# Substitutions in a nanobody designed against a bacterial NifU domain protein

The target is a bacterial NIF system FeS cluster assembly NifU C-terminal domain-containing protein.

Target sequence: MSIEARIEEALIPIREAIQTDGGDVEFVSYDEDLKTVFVSLTGQCVGCPASVMTLKMGVERAIRQEIPEIEHVEAY

Starting nanobody, numbered sequentially along the chain: QLQLVESGGGLVQAGGSMRLSCAASGTDGKLIHGWHRQAPGKQRELVAKIGYDYIRYDDSVKGRFTISRDNTKNTVYLQMNSLKVEDTAVYYCAASIIPGPGEKYWGQGTQVTVSS

Folding the sequences together gives this model.
Amino acid sequence: MSIEARIEEALIPIREAIQTDGGDVEFVSYDEDLKTVFVSLTGQCVGCPASVMTLKMGVERAIRQEIPEIEHVEAY
Amino acid sequence: QLQLVESGGGLVQAGGSMRLSCAASGTDGKLIHGWHRQAPGKQRELVAKIGYDYIRYDDSVKGRFTISRDNTKNTVYLQMNSLKVEDTAVYYCAASIIPGPGEKYWGQGTQVTVSS
Repeated sequence: MSIEARIEEALIPIREAIQTDGGDVEFVSYDEDLKTVFVSLTGQCVGCPASVMTLKMGVERAIRQEIPEIEHVEAY
Repeated sequence: QLQLVESGGGLVQAGGSMRLSCAASGTDGKLIHGWHRQAPGKQRELVAKIGYDYIRYDDSVKGRFTISRDNTKNTVYLQMNSLKVEDTAVYYCAASIIPGPGEKYWGQGTQVTVSS
């Protein structure tokens, strides 16, 4: 199973939790050299940097629990 | 068209320092940048990569090299300190546009030669 498919699978329960709060998260790409997943955060107040940072850190923790070789998640 | 132009290479004595620059043009997209190097007879290898707020280094250069970005100039730098003869290589700037297909764009390369 590709790393991208593993990321999409790991995002399923994360997305469900975020959607409960009126948001969404979408996989954009994975950079192997940077060990970084890029995601898009939608349905949230885009002008609220603290909320975006908190959500990014939560998504990162959850992904890294399932895929420990991933080092970082960045929100686009 | 995204274009990358490296500069700053040359000859330096072991223990010395050198700063490489990579100027990007031809896109309004967000970029993630890296530096790679290729020594004679070896494969091109990652040296450092910089995303938005995350940086990775190859173990062989940690503590000696620093990658940084100046967003006002669309320029990425590689500061190389405590240079060793084994750092001799052609150094290539690389970038990818995000979001996008992950296609990597390369500069022409700049030679770094470290003499003892």

All structures and binding changes here are computational predictions, not measurements.

## Round 1: positions 30 and 56

The predicted verdict on K to R at position 30 with R to Y at position 56 is worsened binding. In the starting binder, R56 of CDR2 forms a salt bridge with target E71, hydrogen-bonds to the backbone of target D33 and lies against target L34 and K35. Binder K30 only grazes target Y76.

The variant cannot be placed reliably on the target. Losing the charge at 56 is a plausible cause, but the substitutions are not separated. The starting design remains the template, meaning the best design so far, on which each round builds.

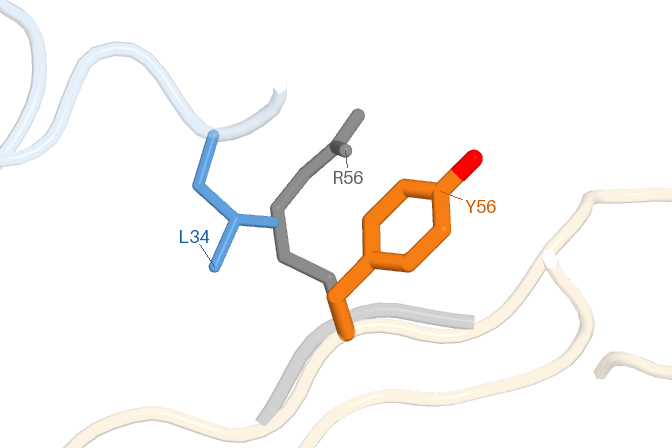
R to Y at position 56, with the old binder laid onto the new pose, shows the old side chain in gray, the new in orange and target L34 in blue. In every panel, a dashed line is a polar contact in that particular model; some don't hold up in repeat predictions, and the text doesn't count them.

## Round 2: position 54

The variant with Y to I at position 54 shows better predicted binding. This CDR2 tyrosine rests against target L34, E71 and H72 and hydrogen-bonds to E71. Isoleucine instead meets target H72 and E74, with a backbone hydrogen bond to E74.

Nearby, binder Y52 leaves target F38, and binder D53 loses its links to target K56 and H72. A compact, branched side chain may seat the loop well enough to outweigh those losses. I54 enters the template.

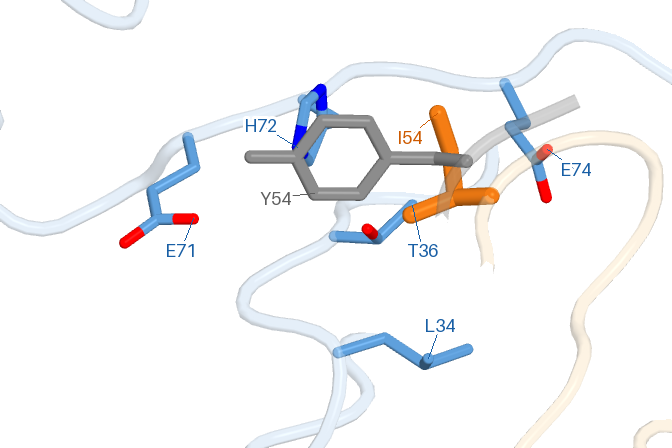
Y to I at position 54 is shown with target L34, T36, E71, H72 and E74.

## Round 3: position 32

With I to W at position 32, the modelled grip on the target loosens greatly. The CDR1 isoleucine sits against target F38, whereas the tryptophan variant has no dependable placement. Both residues are hydrophobic, so the likely problem is the bulk of the indole ring. The template keeps I32.

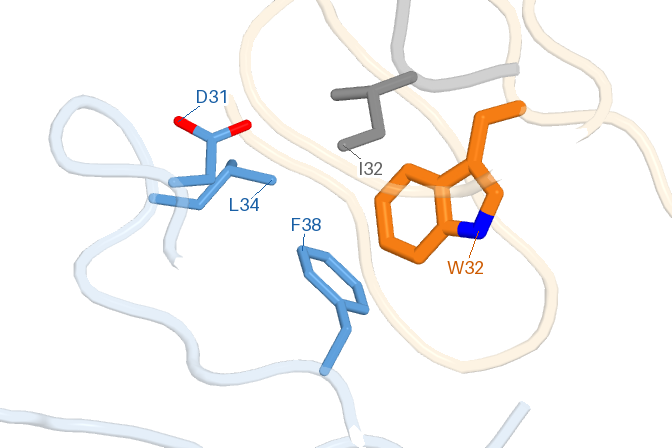
I to W at position 32 is shown with target D31, L34 and F38.

## Round 4: position 99

P to F at position 99 is predicted to render the binder less potent than the template. The CDR3 proline lies against target Y76, and phenylalanine keeps that contact while also reaching target V28. Proline restricts the backbone, and that shaping may be worth more than the added contact. P99 stays.

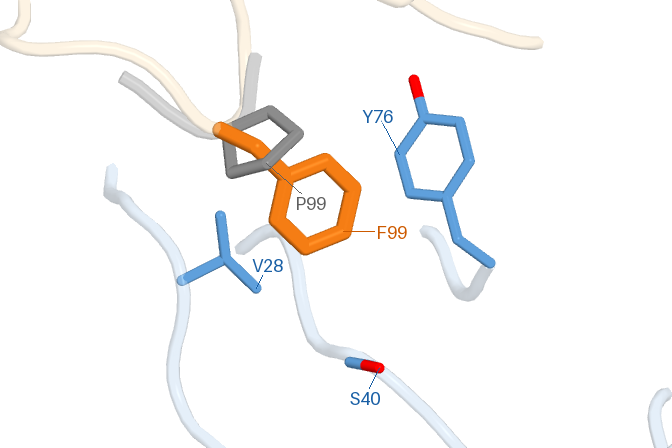
P to F at position 99 appears beside target V28, S40 and Y76.

## Round 5: position 51

For G to A at position 51, the computed verdict is steady binding. This CDR2 glycine only brushes target L34, F38 and E74, while alanine's methyl group settles against F38. Binder Y52 also gains contact with target F38, and binder I54 with target T36.

However, binder residues 52 to 54 lose their backbone hydrogen bonds to target E74. Gains and losses appear to cancel, and the template is unchanged.

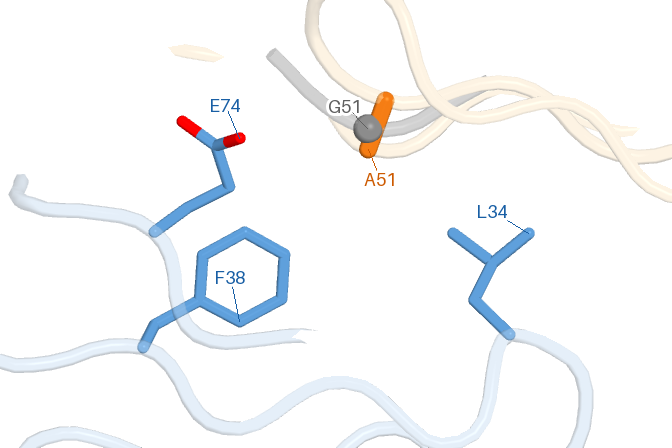
G to A at position 51 is shown with target L34, F38 and E74.

## Round 6: positions 51 and 52

The variant with G to A at position 51 and Y to L at position 52 shows poorer predicted binding. Alanine again meets target F38, and the loop again loses its backbone hydrogen bonds to target E74. Leucine touches E74 but lacks the F38 contact that tyrosine makes in round 5.

Since the alanine alone is neutral, the comparison points to the loss of the aromatic ring. Neither substitution is kept.

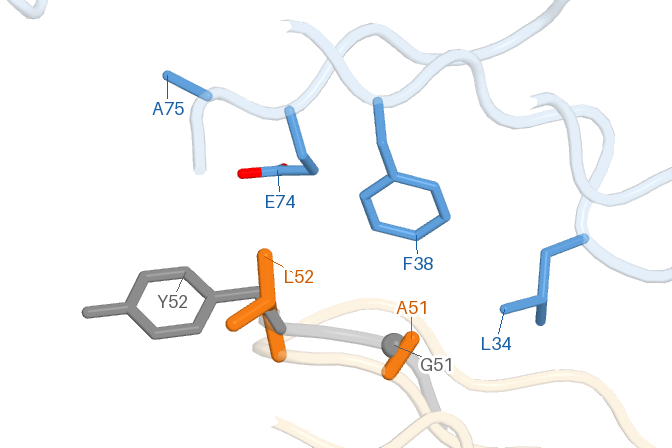
Y to L at position 52 and G to A at position 51 appear with target L34, F38, E74 and A75.

## Round 7: position 51

With G to N at position 51, the predicted grip loosens sharply. No trustworthy arrangement of the complex emerges. Asparagine is larger and more polar than glycine or alanine, and probably fits badly beside the hydrophobic target residues L34 and F38. The template stands.

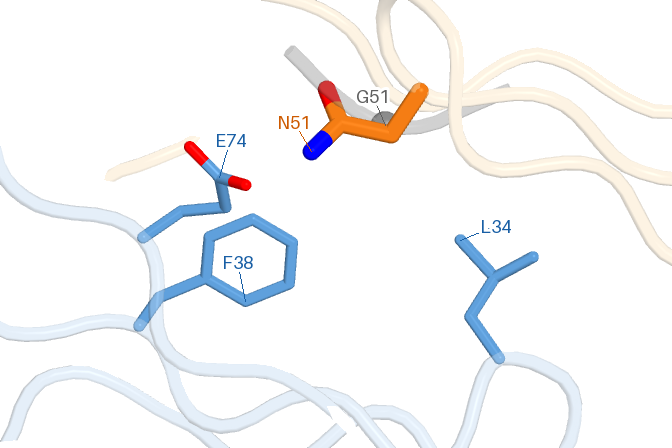
G to N at position 51 is shown with target L34, F38 and E74.

## Round 8: position 104

K to R at position 104 is expected to leave the binder about as potent as the template. This CDR3 lysine pairs with target D33 in the starting design but has no lasting contact in the present template. Arginine only skims D33, which apparently adds little, and it is not adopted.

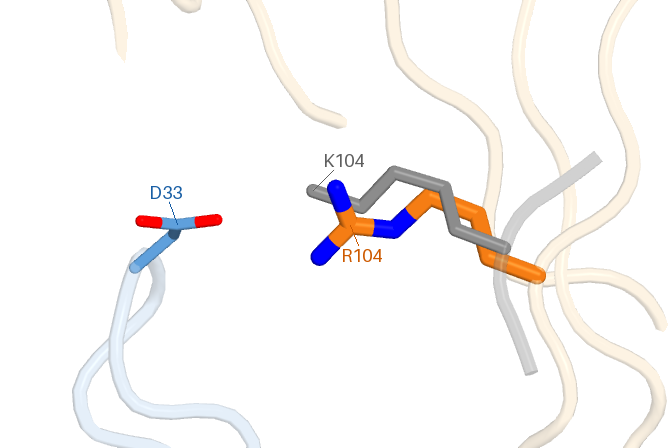
K to R at position 104 appears near target D33.

## Round 9: positions 51 and 97

For G to A at position 51 with I to Y at position 97, the predicted verdict is improved binding. Binder A51 and Y52 come against target F38, binder I54 reaches target T36, and binder R56 gains a salt bridge with target E71. Binder Y52 and D53 lose backbone hydrogen bonds to target E74, but D53 also escapes that residue's like charge.

Alanine alone is neutral, so Y97 seems to matter, by itself or in combination. Neither residue at this CDR3 position holds a steady target contact, so the contacts do not show how. Both substitutions join the template.

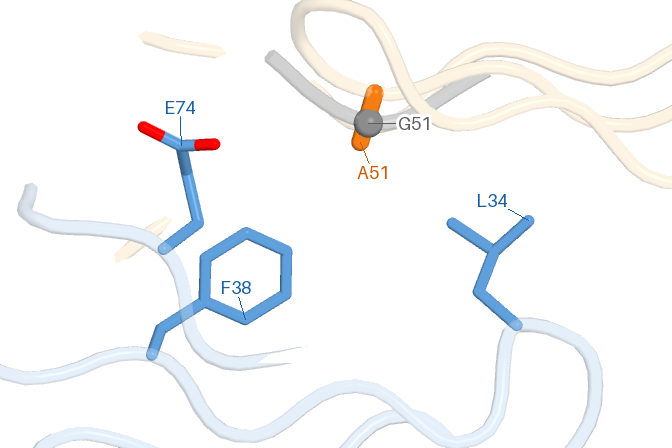
G to A at position 51 appears among target L34, F38 and E74.

## Round 10: positions 30 and 54

The variant with K to L at position 30 and I to N at position 54 shows much poorer predicted binding. Binder K30 now rests on target Y76, and leucine does likewise. Binder I54 covers target L34, T36 and H72, of which asparagine keeps only H72, while adding a hydrogen bond to target E74. Binder P99 also loses the contact with target V28 that it has in this template.

Lost hydrophobic packing is a reasonable explanation, although position 30 may contribute. The template is retained.

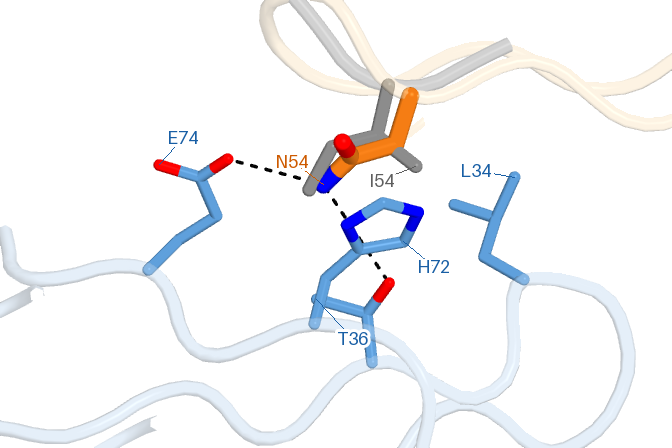
I to N at position 54 is shown with target L34, T36, H72 and E74.

## Round 11: position 55

With I to W at position 55, the computed grip loosens. Either side chain at this CDR2 position makes only glancing contact with target L34, and binder R56 gains contact with target K35. These contacts do not explain the decline. I55 stays.

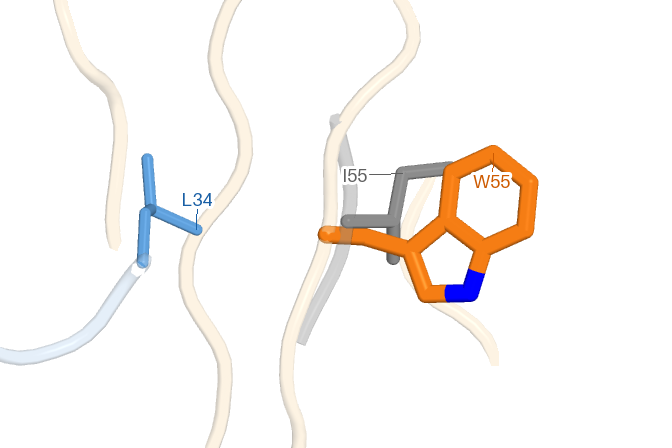
I to W at position 55 appears beside target L34.

## Round 12: positions 49 and 99

K to F at position 49 with P to G at position 99 is predicted to render the binder far less potent than the template. Binder K49, in CDR2, forms salt bridges with target D31 and D33 and lies along target L34, while binder P99 covers target V28 and Y76.

The variant docks differently: its phenylalanine sits against target V28, F38 and Y76, and its glycine backbone hydrogen-bonds to target K56 and E74. Removing a charged anchor and freeing the loop could each favor this shift. Neither substitution is carried forward.

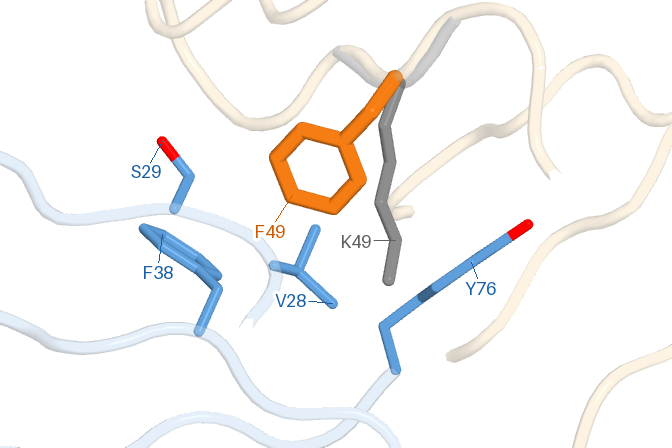
K to F at position 49, with the old binder laid onto the new pose, is shown with target V28, S29, F38 and Y76.

## Round 13: positions 30 and 54

For K to I at position 30 with I to S at position 54, the modelled verdict is greatly worsened binding. Binder position 30 still touches target Y76. Serine stays against target T36 and H72 and hydrogen-bonds to target T36 and E74, but no longer reaches target L34. Binder P99 again parts from target V28.

As in round 10, added hydrogen bonds do not rescue the variant. Both rounds also remove binder K30, so the loss cannot be assigned to position 54 alone. The template is unchanged.

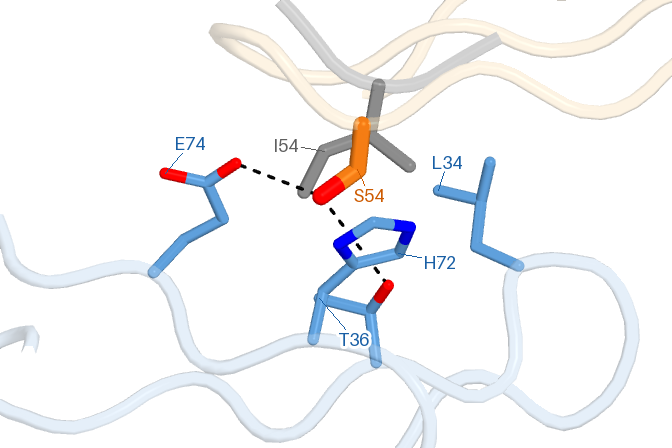
I to S at position 54 is shown with target L34, T36, H72 and E74.

## Round 14: position 104

The variant with K to E at position 104 shows essentially unchanged predicted binding. Neither side chain engages the target consistently, and binder R56 swaps its salt bridge from target E71 to target D33. Tolerance of both arginine and a reversed charge suggests that position 104 contributes little. The template keeps K104.

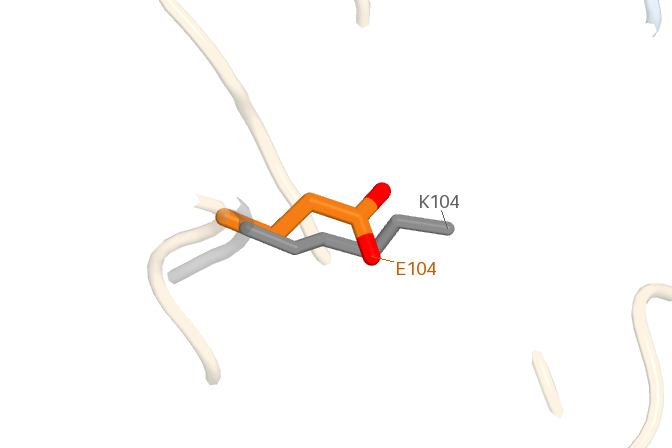
K to E at position 104 is shown with no target residue close enough to draw.

## Round 15: position 98

With I to P at position 98, the predicted grip neither tightens nor loosens. Proline preserves this CDR3 residue's contacts with target F38 and Y76 and adds a backbone hydrogen bond to target S29. Either nonpolar side chain seems adequate against these aromatic rings. I98 remains.

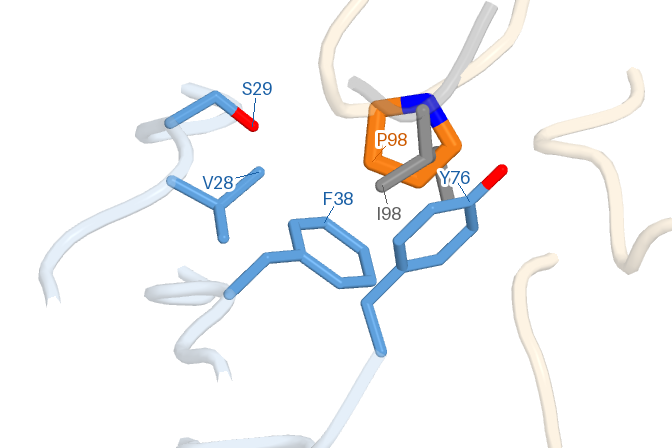
I to P at position 98 appears with target V28, S29, F38 and Y76.

## Round 16: position 100

G to K at position 100 is predicted to render the binder more potent than the template. Neither residue has a persistent target contact. Elsewhere, the binder's I98 backbone gains a hydrogen bond to target S29, binder P101 settles against S29, and binder Y52 hydrogen-bonds to the backbone of target A75.

The benefit therefore looks indirect, perhaps because replacing a flexible glycine steadies CDR3. K100 enters the template.

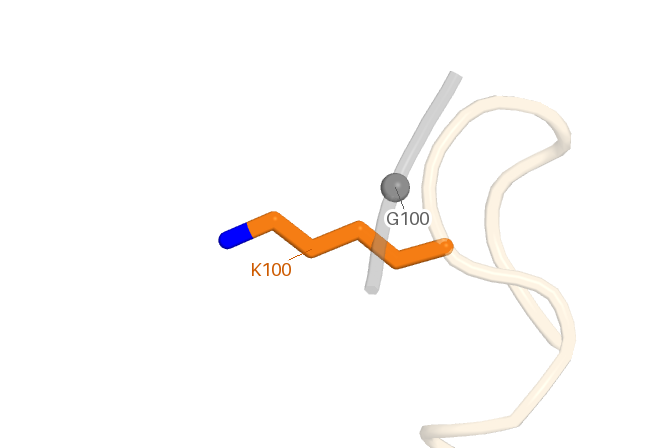
G to K at position 100 is shown with no target residue near enough to draw.

## What this target wants from a binder

The best design overall carries A51, I54, Y97 and K100. It is predicted to bind far better than the start, with a confidently modelled interface.

Final sequence: QLQLVESGGGLVQAGGSMRLSCAASGTDGKLIHGWHRQAPGKQRELVAKIAYDIIRYDDSVKGRFTISRDNTKNTVYLQMNSLKVEDTAVYYCAASYIPKPGEKYWGQGTQVTVSS

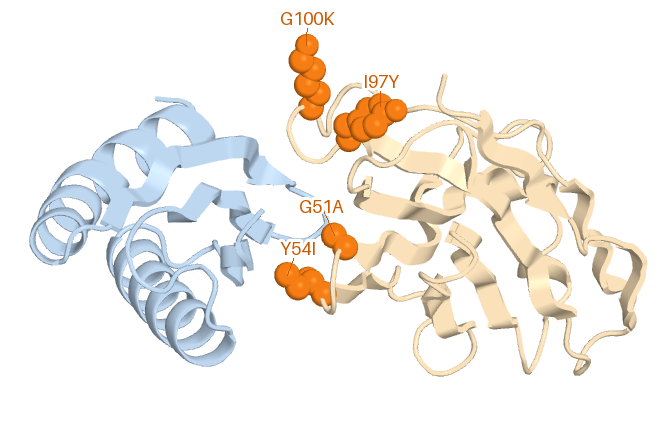
The final complex shows the target in pale blue and the binder in pale orange, with side chains that differ from the start as orange spheres.

The predictions favor a binder that covers target F38 and Y76 with well-fitted side chains: isoleucine at 32, alanine at 51, tyrosine at 52, isoleucine or proline at 98, and proline at 99. They also favor a branched hydrophobic residue at 54 against target L34, T36 and H72. The best design keeps binder K30 on target Y76 and binder K49 paired with target D31 and D33, with binder L46 and R56 also against D33. Binder Y97, alongside A51, and K100 appear to help indirectly, while position 104 accepts either charge.

The predictions disfavor tryptophan at 32 or 55, asparagine at 51, leucine at 52 and phenylalanine at 99. From paired substitutions only, they also argue against small polar residues at 54 and against removing the positive charge at 30, 49 or 56.